# A nanobody against a GNAT family N-acetyltransferase

The target was a GNAT family N-acetyltransferase from Nocardioidaceae, or possibly one domain of it. The binding site was mostly helical, with contributions from strands and loops, and mixed nonpolar patches with acidic side chains.

Target sequence: MSTRLATGADLPTLASVLGEAFADYPWTRWTLPGDGRLARLTEIQGVYLAHAAAHGGRVWTTPELDAVAVLIPTSLPDPSPEVGERIVALHGDGWQRLVEHEVAIGPRRPEADWLLATVGVDPAQQGRGLGTTVLEAALADLGDARVLLETSSEANVRLYERLGFRVVEQVESAGPDVWIMLR

Starting nanobody: QVQLQESGGGLVQAGGSLRVSCAASGRTDGIIGIAWFRQAPGKEREFLAAMSFSGNTNYGDSVRGRFTISRDYAKNSVDLQLDGLRPEDTAVYYCAALILRMPGGFFIFRFYWGQGTQVTVSS

The two are predicted to dock like this:
Amino acid sequence: MSTRLATGADLPTLASVLGEAFADYPWTRWTLPGDGRLARLTEIQGVYLAHAAAHGGRVWTTPELDAVAVLIPTSLPDPSPEVGERIVALHGDGWQRLVEHEVAIGPRRPEADWLLATVGVDPAQQGRGLGTTVLEAALADLGDARVLLETSSEANVRLYERLGFRVVEQVESAGPDVWIMLR
Amino acid sequence: QVQLQESGGGLVQAGGSLRVSCAASGRTDGIIGIAWFRQAPGKEREFLAAMSFSGNTNYGDSVRGRFTISRDYAKNSVDLQLDGLRPEDTAVYYCAALILRMPGGFFIFRFYWGQGTQVTVSS
């Protein structure tokens, strides 16, 4: 099973993969109320991928574009205000939940060198080890660097533990519980 | 970097009104909006309202219908109008500048906080 870094041409397809993978994720259901959630989520993921790829993020994928892992440096520049307004609009009435999330989680976030930002697999291709494949590629060659992730999926905590992460905190909030993990 | 100055706090009787204002200066590129919070003694900071500079607004449930966030172009501020004040609204009121961040696969906001303005509501 091979992996490669995504090109700019790949990003719309990978945004669709992430949109489908996270359509029913607890965070998505909490922050994106209202109609058209899949389309809005897909556009949000496209904005995320584009910014990450343009500014030193690493977007790992497979030749078939059916899995994606995103690793970003903690030094990644903040998005522009124009991007911010687009993200607010895409969240609709849910955008205050992004504000509430930071109040709960921000003080608890440890220092790290990298963030394992997201991992998604085309739902039609799950159960084939593709997620592990792109995760292993993303985590390769990081040496002693500290890698942080946040997940609202208790099932995925075991996957990340097998990759050398450990839970540093489980945080309760108005939204879904979040496991903060560090490697 | 960015400097936020709250004003408009003070002492008011129950049932009264106040307007608190938040002016931003210094480095303001990157800020997409302003949020208002409050903190009563012994309690956590509570979200009250937020406004993006394009005009999108949201309100906390406890203050919906009583507080109104707006932009004052003459003062170049984001204000929170506090109506129907009750003694339990007594708190330090903080504004926060909102900057979009991308930690952990999702968009969130990071805050730059002002110093706060005291609102005291007497019975």

Every structure and outcome here was predicted by computation, and none came from an assay. Residues are numbered sequentially along each chain, not by an antibody scheme. Each round mutated the nanobody that was the current lead, initially the starting design, whose interface used all three binding loops (CDR1 to CDR3) and part of the framework.

## The nonpolar side chains of CDR3

In round 1, with L100R+I108V in CDR3, the binder's predicted hold on the target was far weaker. L100 had rested on target P79, V83, G84 and I87, and I108 on target H101 and E102. The variant could not be placed reliably. A long, charged arginine probably suited that nonpolar patch poorly, though neither mutation was tested alone.

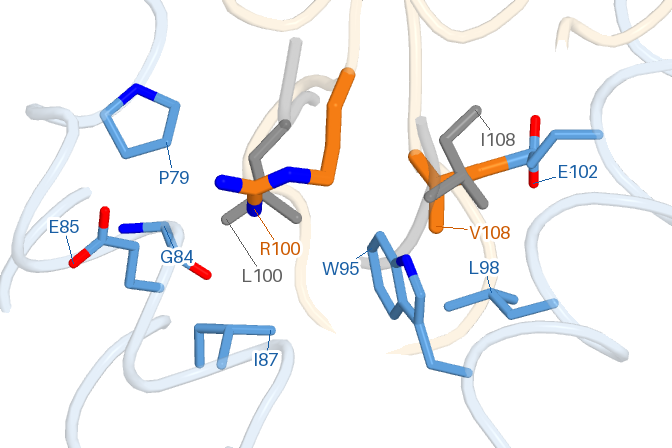
L100R+I108V near target P79, I87 and E102, with old side chains gray, new ones orange and target residues blue. In every panel, a dashed line is a polar contact in that particular model; the text counts only contacts that most of the models share.

Round 2 tried I32T+M102K, and modelled binding dropped. In CDR1, T32 kept target G84 but lost target P81. In CDR3, M102 had lain against target Y48, H51, L76 and P79; lysine shifted toward target I72 and hydrogen-bonded to the target backbone at T74 and L76. Those bonds may not have repaid the cost of burying a charge.

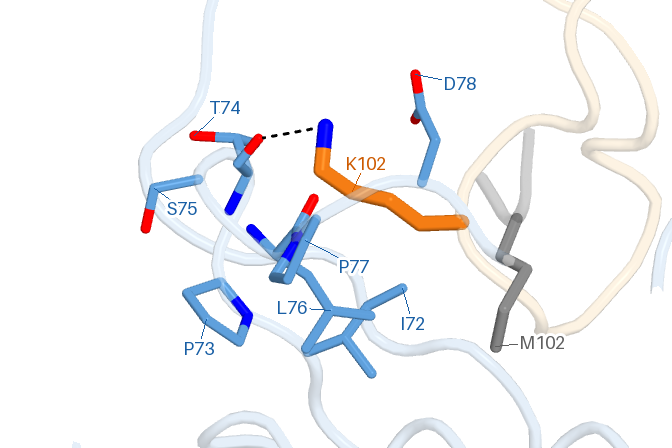
M102K beside target I72, T74 and L76.

The I31L+F106G variant of round 3 lost predicted affinity. CDR1 position 31 only grazed target P81 with either side chain. In CDR3, F106 had leaned on target Y25 and W27, and glycine offered no ring to meet them, which seemed the likelier cause.

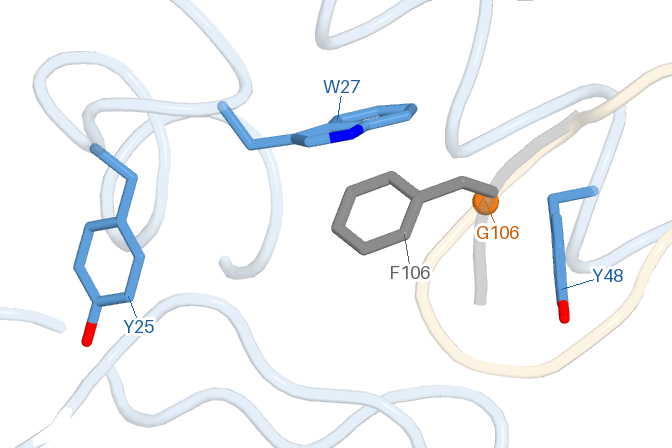
F106G with target Y25, W27 and Y48.

As for L98T+F109A in round 4, the binder was predicted to bind far worse, and no dependable pose emerged. Within CDR3, binder L98 had only brushed target W95 and V99, whereas F109 had sat against target W95, L98 and V99. Alanine probably left that hydrophobic helix face uncovered.

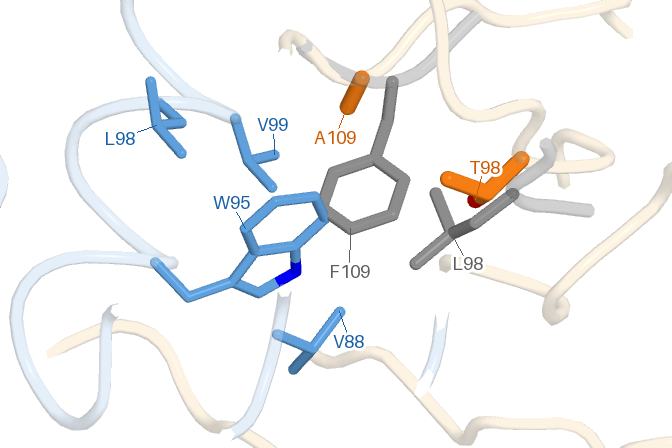
L98T+F109A facing target W95, L98 and V99.

With L98T+L100F in round 5, the computed hold was again far weaker, and the placement uncertain. A rigid phenyl ring may have crowded leucine's place near target P79 and I87. However, this round and the previous one shared L98T, so the threonine could have contributed to both losses.

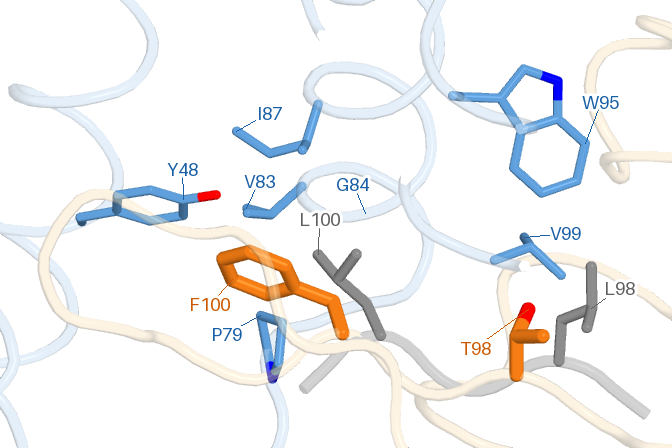
L98T+L100F near target P79, I87, W95 and V99.

## CDR2 and the CDR3 loop

Round 6 tried M51I+R110N, and modelled binding held about steady. CDR2 position 51 stayed at the fringe of target W95. In CDR3, R110 gave up its salt bridge to target D78, and asparagine merely skimmed target E102. The bridge appeared dispensable, perhaps because binder R101 also paired with that aspartate.

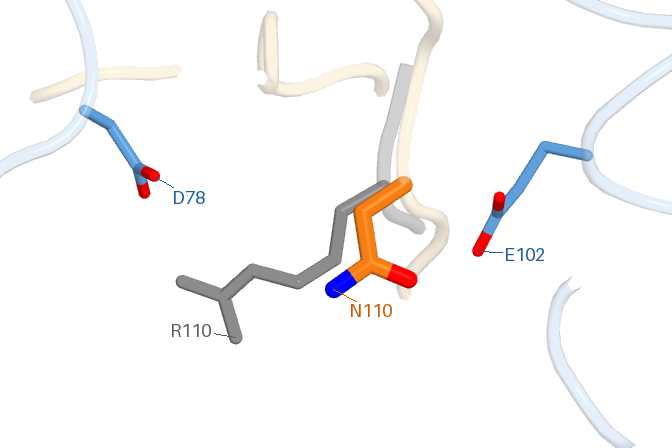
R110N with target D78 and E102.

The L100T+F107M variant of round 7 roughly kept its predicted affinity. The smaller T100 still met target P79 and G84. F107 had nestled among target I44, V47, Y48 and I87, but methionine found no lasting contact. New packing elsewhere, including binder P103 against target Y48, may have compensated. Neither this pair nor the previous one was carried forward.

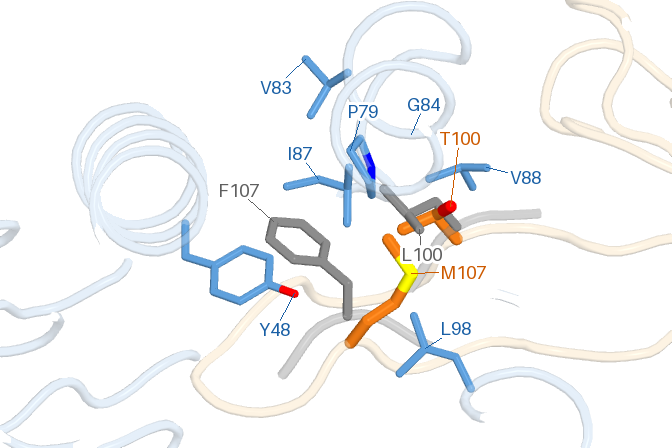
L100T+F107M near target Y48, P79, G84 and I87.

In round 8, with S52G+N56T in CDR2, the predicted hold was weaker. Glycine removed the hydroxyl that had hydrogen-bonded to target E85, and binder S54 lost its backbone bond to the same glutamate. T56 scarcely reached target V88, where asparagine had rested. The loop's grip around the carboxylate had probably loosened.

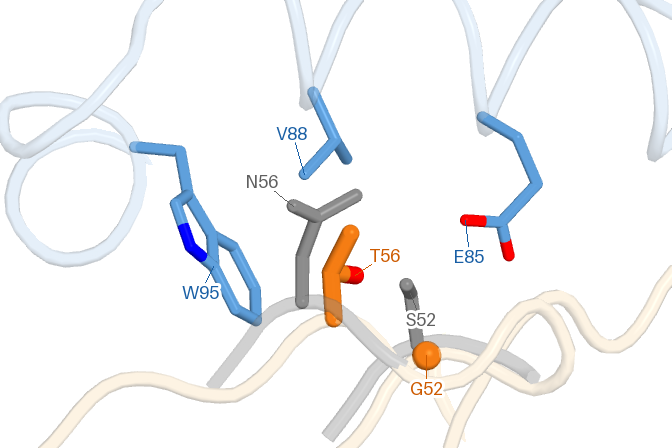
S52G+N56T beside target E85, V88 and W95.

Round 9 tried N58Y+G105F, and computed binding fell. In CDR2, Y58 kept target Q96, lost target W95 and hydrogen-bonded to target E100. In CDR3, G105 had made backbone hydrogen bonds to target Y48 and A117, whereas phenylalanine lay against target W27. The whole pose shifted, suggesting that one or both rings did not fit the original arrangement.

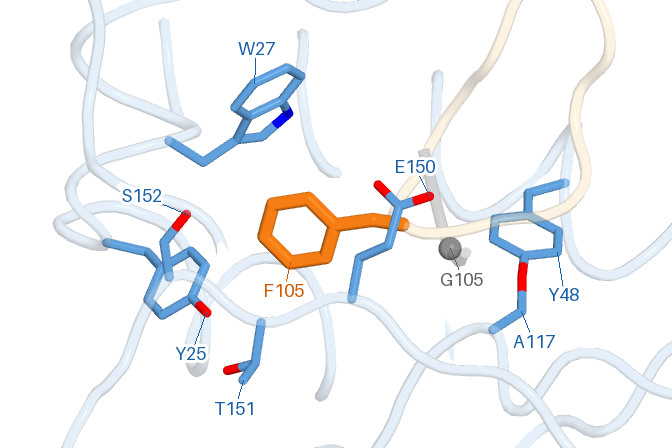
G105F among target W27, Y48 and A117.

## The C-terminal side of CDR3

The F109Y+R110E variant of round 10 lost a great deal of predicted affinity and had no trustworthy pose. Tyrosine added a hydroxyl to the ring facing target W95, L98 and V99, while glutamate put a negative charge where arginine had paired with target D78. Burial of a polar group and charge repulsion were both plausible causes.

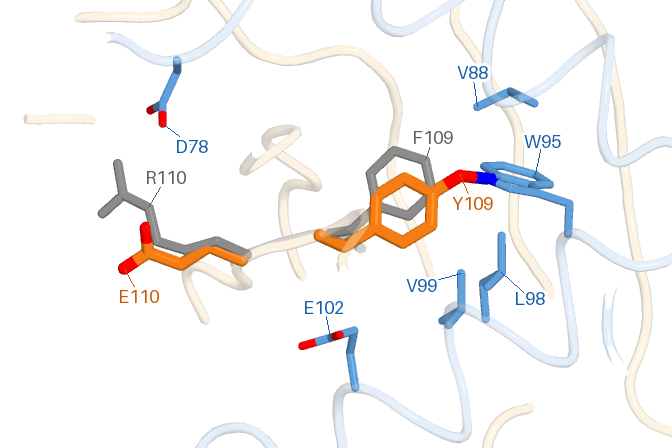
F109Y+R110E near target D78, W95, L98 and V99.

As for M102Y+R110V in round 11, the binder ended up binding far worse in the model. Y102 reached target A52, I72 and A117 but left target H51 and P79, and binder G105 lost its backbone bond to target Y48. V110 traded the bridge to target D78 for contact with target E102. Since round 6 had tolerated losing that bridge, tyrosine's bulk or valine's branching may have strained the loop.

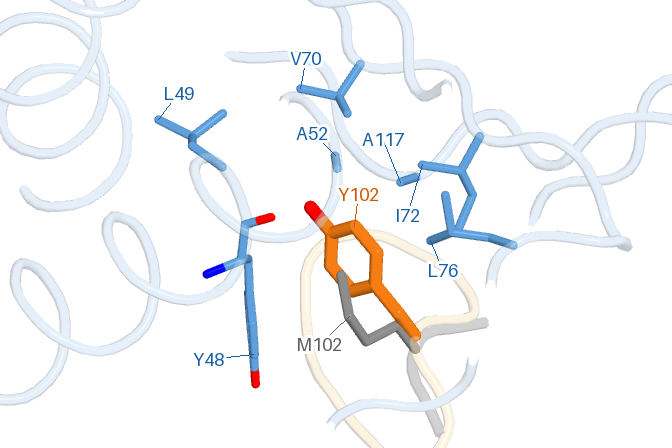
M102Y among target Y48, A52, I72 and A117.

With S52N+F107Y in round 12, the expected hold was weaker. In CDR2, N52 lacked serine's hydrogen bond to target E85, and binder F53 lost its backbone bond there too. Y107 left the nonpolar patch around target I44 and V47 for target R109, L115 and E150. Round 7 had tolerated vacating that patch, so the CDR2 change may have mattered more.

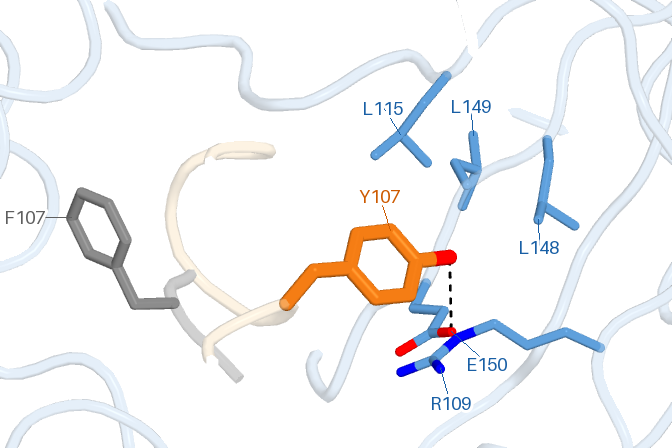
F107Y near target R109, L115 and E150, with the old binder laid onto the new pose.

The F109Y+F111K variant of round 13 lost predicted affinity heavily, leaving no credible pose to inspect. F111 had covered target V99, E102 and V103, a job better suited to a flat ring than to lysine. Both variants containing F109Y had now fared very poorly, which cast suspicion on the hydroxyl without isolating it.

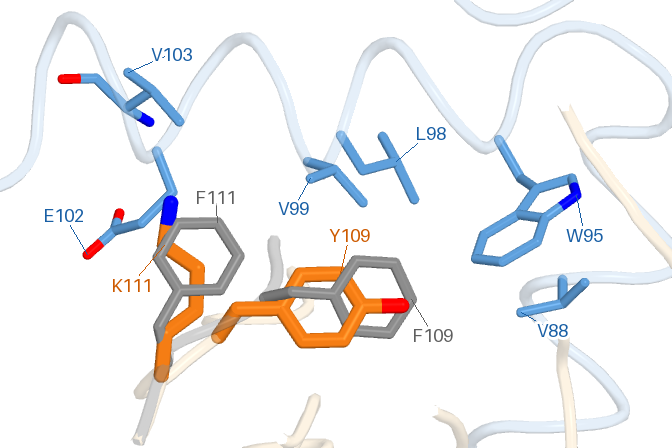
F109Y+F111K laid onto the earlier design's pose, near target W95, V99, E102 and V103.

## Around target E85 and across CDR3

Round 14 tried F53M+S54A in CDR2, and modelled binding stayed about level. Both positions kept their backbone hydrogen bonds to target E85, although the bond from the S54 hydroxyl disappeared. The backbone seemed to matter more here than the side chains. The current lead was unchanged.

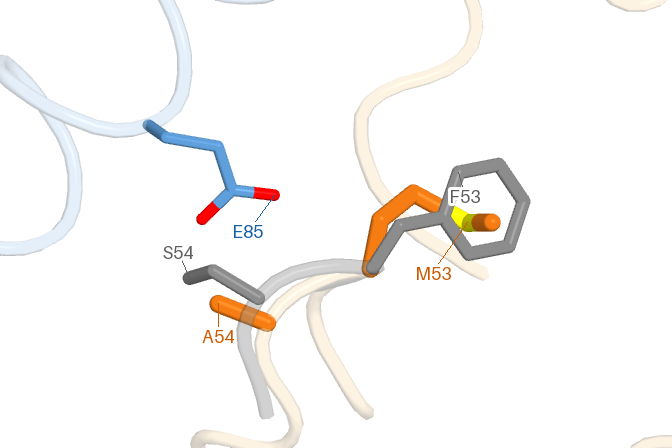
F53M+S54A beside target E85.

The I32T+G105H variant of round 15 gained greatly in predicted affinity and became the current lead. In CDR1, T32 exchanged target P81 for E85 while keeping target G84. In CDR3, H105 gave up glycine's backbone bonds and only lightly met target Y25, Y48, A117 and E150. Elsewhere, binder N58 gained a hydrogen bond to the backbone of target D93.

Histidine, both aromatic and polar, could suit such mixed surroundings, but these contacts did not explain so large a gain. I32T had appeared before only alongside M102K, so the credit belonged to the pair.

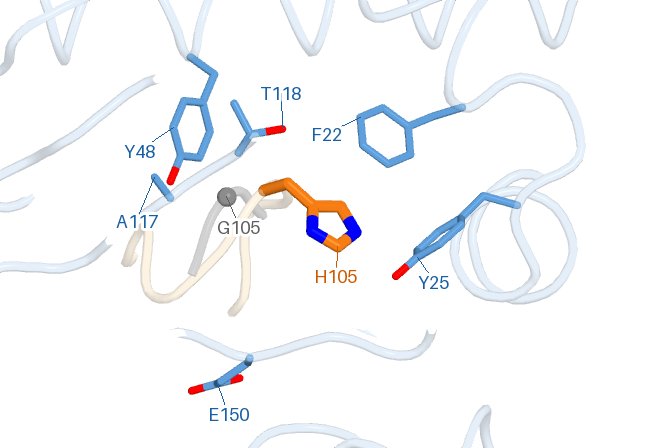
G105H among target Y25, Y48, A117 and E150.

As for R110K+F111W, made on this new lead in round 16, the binder was predicted to bind worse. Like the CDR3 residues they replaced, K110 bridged to target D78 and W111 covered target V99, E102 and V103. The unchanged contacts left the loss unexplained.

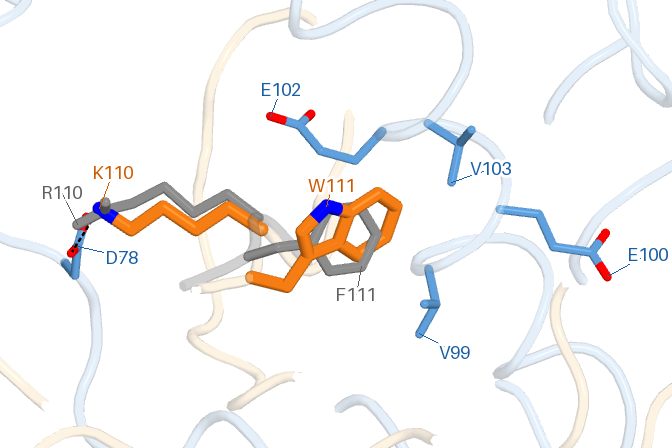
R110K+F111W near target D78, V99, E102 and V103.

In round 17, with D29E+L100Y, the computed hold was far weaker. CDR1 position 29 lost only a glancing contact with target P81. Y100 hydrogen-bonded to target Y48 but lost target V83, while binder T32 and N56 slipped off target G84 and V88, respectively. As with arginine and phenylalanine, a side chain larger than leucine may have crowded this part of CDR3.

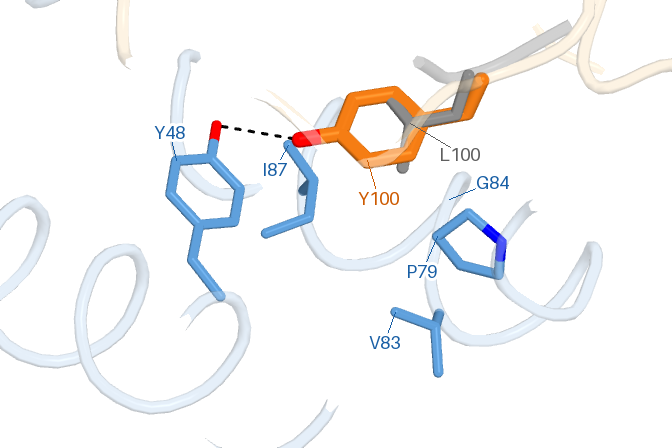
L100Y with target Y48, P79, V83 and I87.

Round 18 tried S52T+P103A; modelled binding rose, and both mutations were kept. In CDR2, threonine preserved serine's hydrogen bond to target E85 and added packing against target E85, V88 and W95, plausibly through its extra methyl group. In CDR3, P103 had rested on target R109, whereas A103 made a backbone hydrogen bond to target Y48, perhaps helped by release from proline's ring. Either mutation could have supplied the gain.

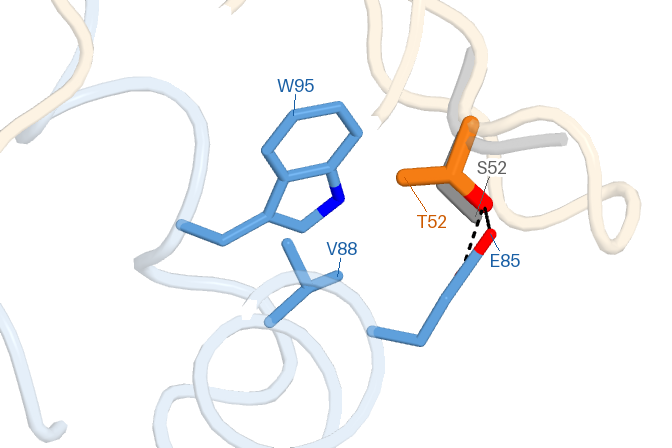
S52T beside target E85, V88 and W95.

## The interface as a whole

The best design carried I32T+S52T+P103A+G105H and was predicted to bind far better than the start. In its confidently modelled interface, binder H105 sat against target F22, Y25 and T118 and hydrogen-bonded with target Q45, A117, T118 and E150.

Final nanobody: QVQLQESGGGLVQAGGSLRVSCAASGRTDGITGIAWFRQAPGKEREFLAAMTFSGNTNYGDSVRGRFTISRDYAKNSVDLQLDGLRPEDTAVYYCAALILRMAGHFFIFRFYWGQGTQVTVSS

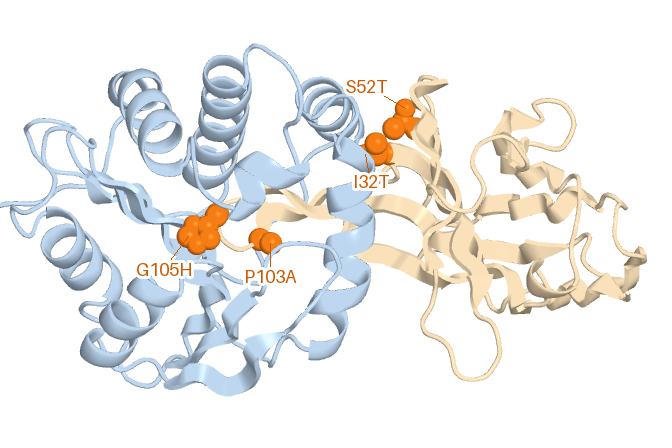
The whole final complex, with the target pale blue, the binder pale orange and side chains that differ from the start as orange spheres.

Because mutations came in pairs, preferences at single positions remained inferences. The predictions favored a largely hydrophobic CDR3: leucine at 100 against target P79 and I87, flexible methionine at 102, a ring at 106 beside target W27, and phenylalanines at 109 and 111 along the target helix from W95 to V103. They also favored histidine at 105 together with threonine at 32, and alanine at 103 together with threonine at 52, whose hydroxyl joined the CDR2 backbone in holding target E85.

Binder positions 51, 53, 54, 107 and 110 tolerated some substitutions, and 100 accepted threonine. The predictions disfavored variants that enlarged 100, put lysine or tyrosine at 102 or phenylalanine at 105, stripped the ring from 106, replaced F109 or F111, reversed the charge at 110, or removed the hydroxyl at 52.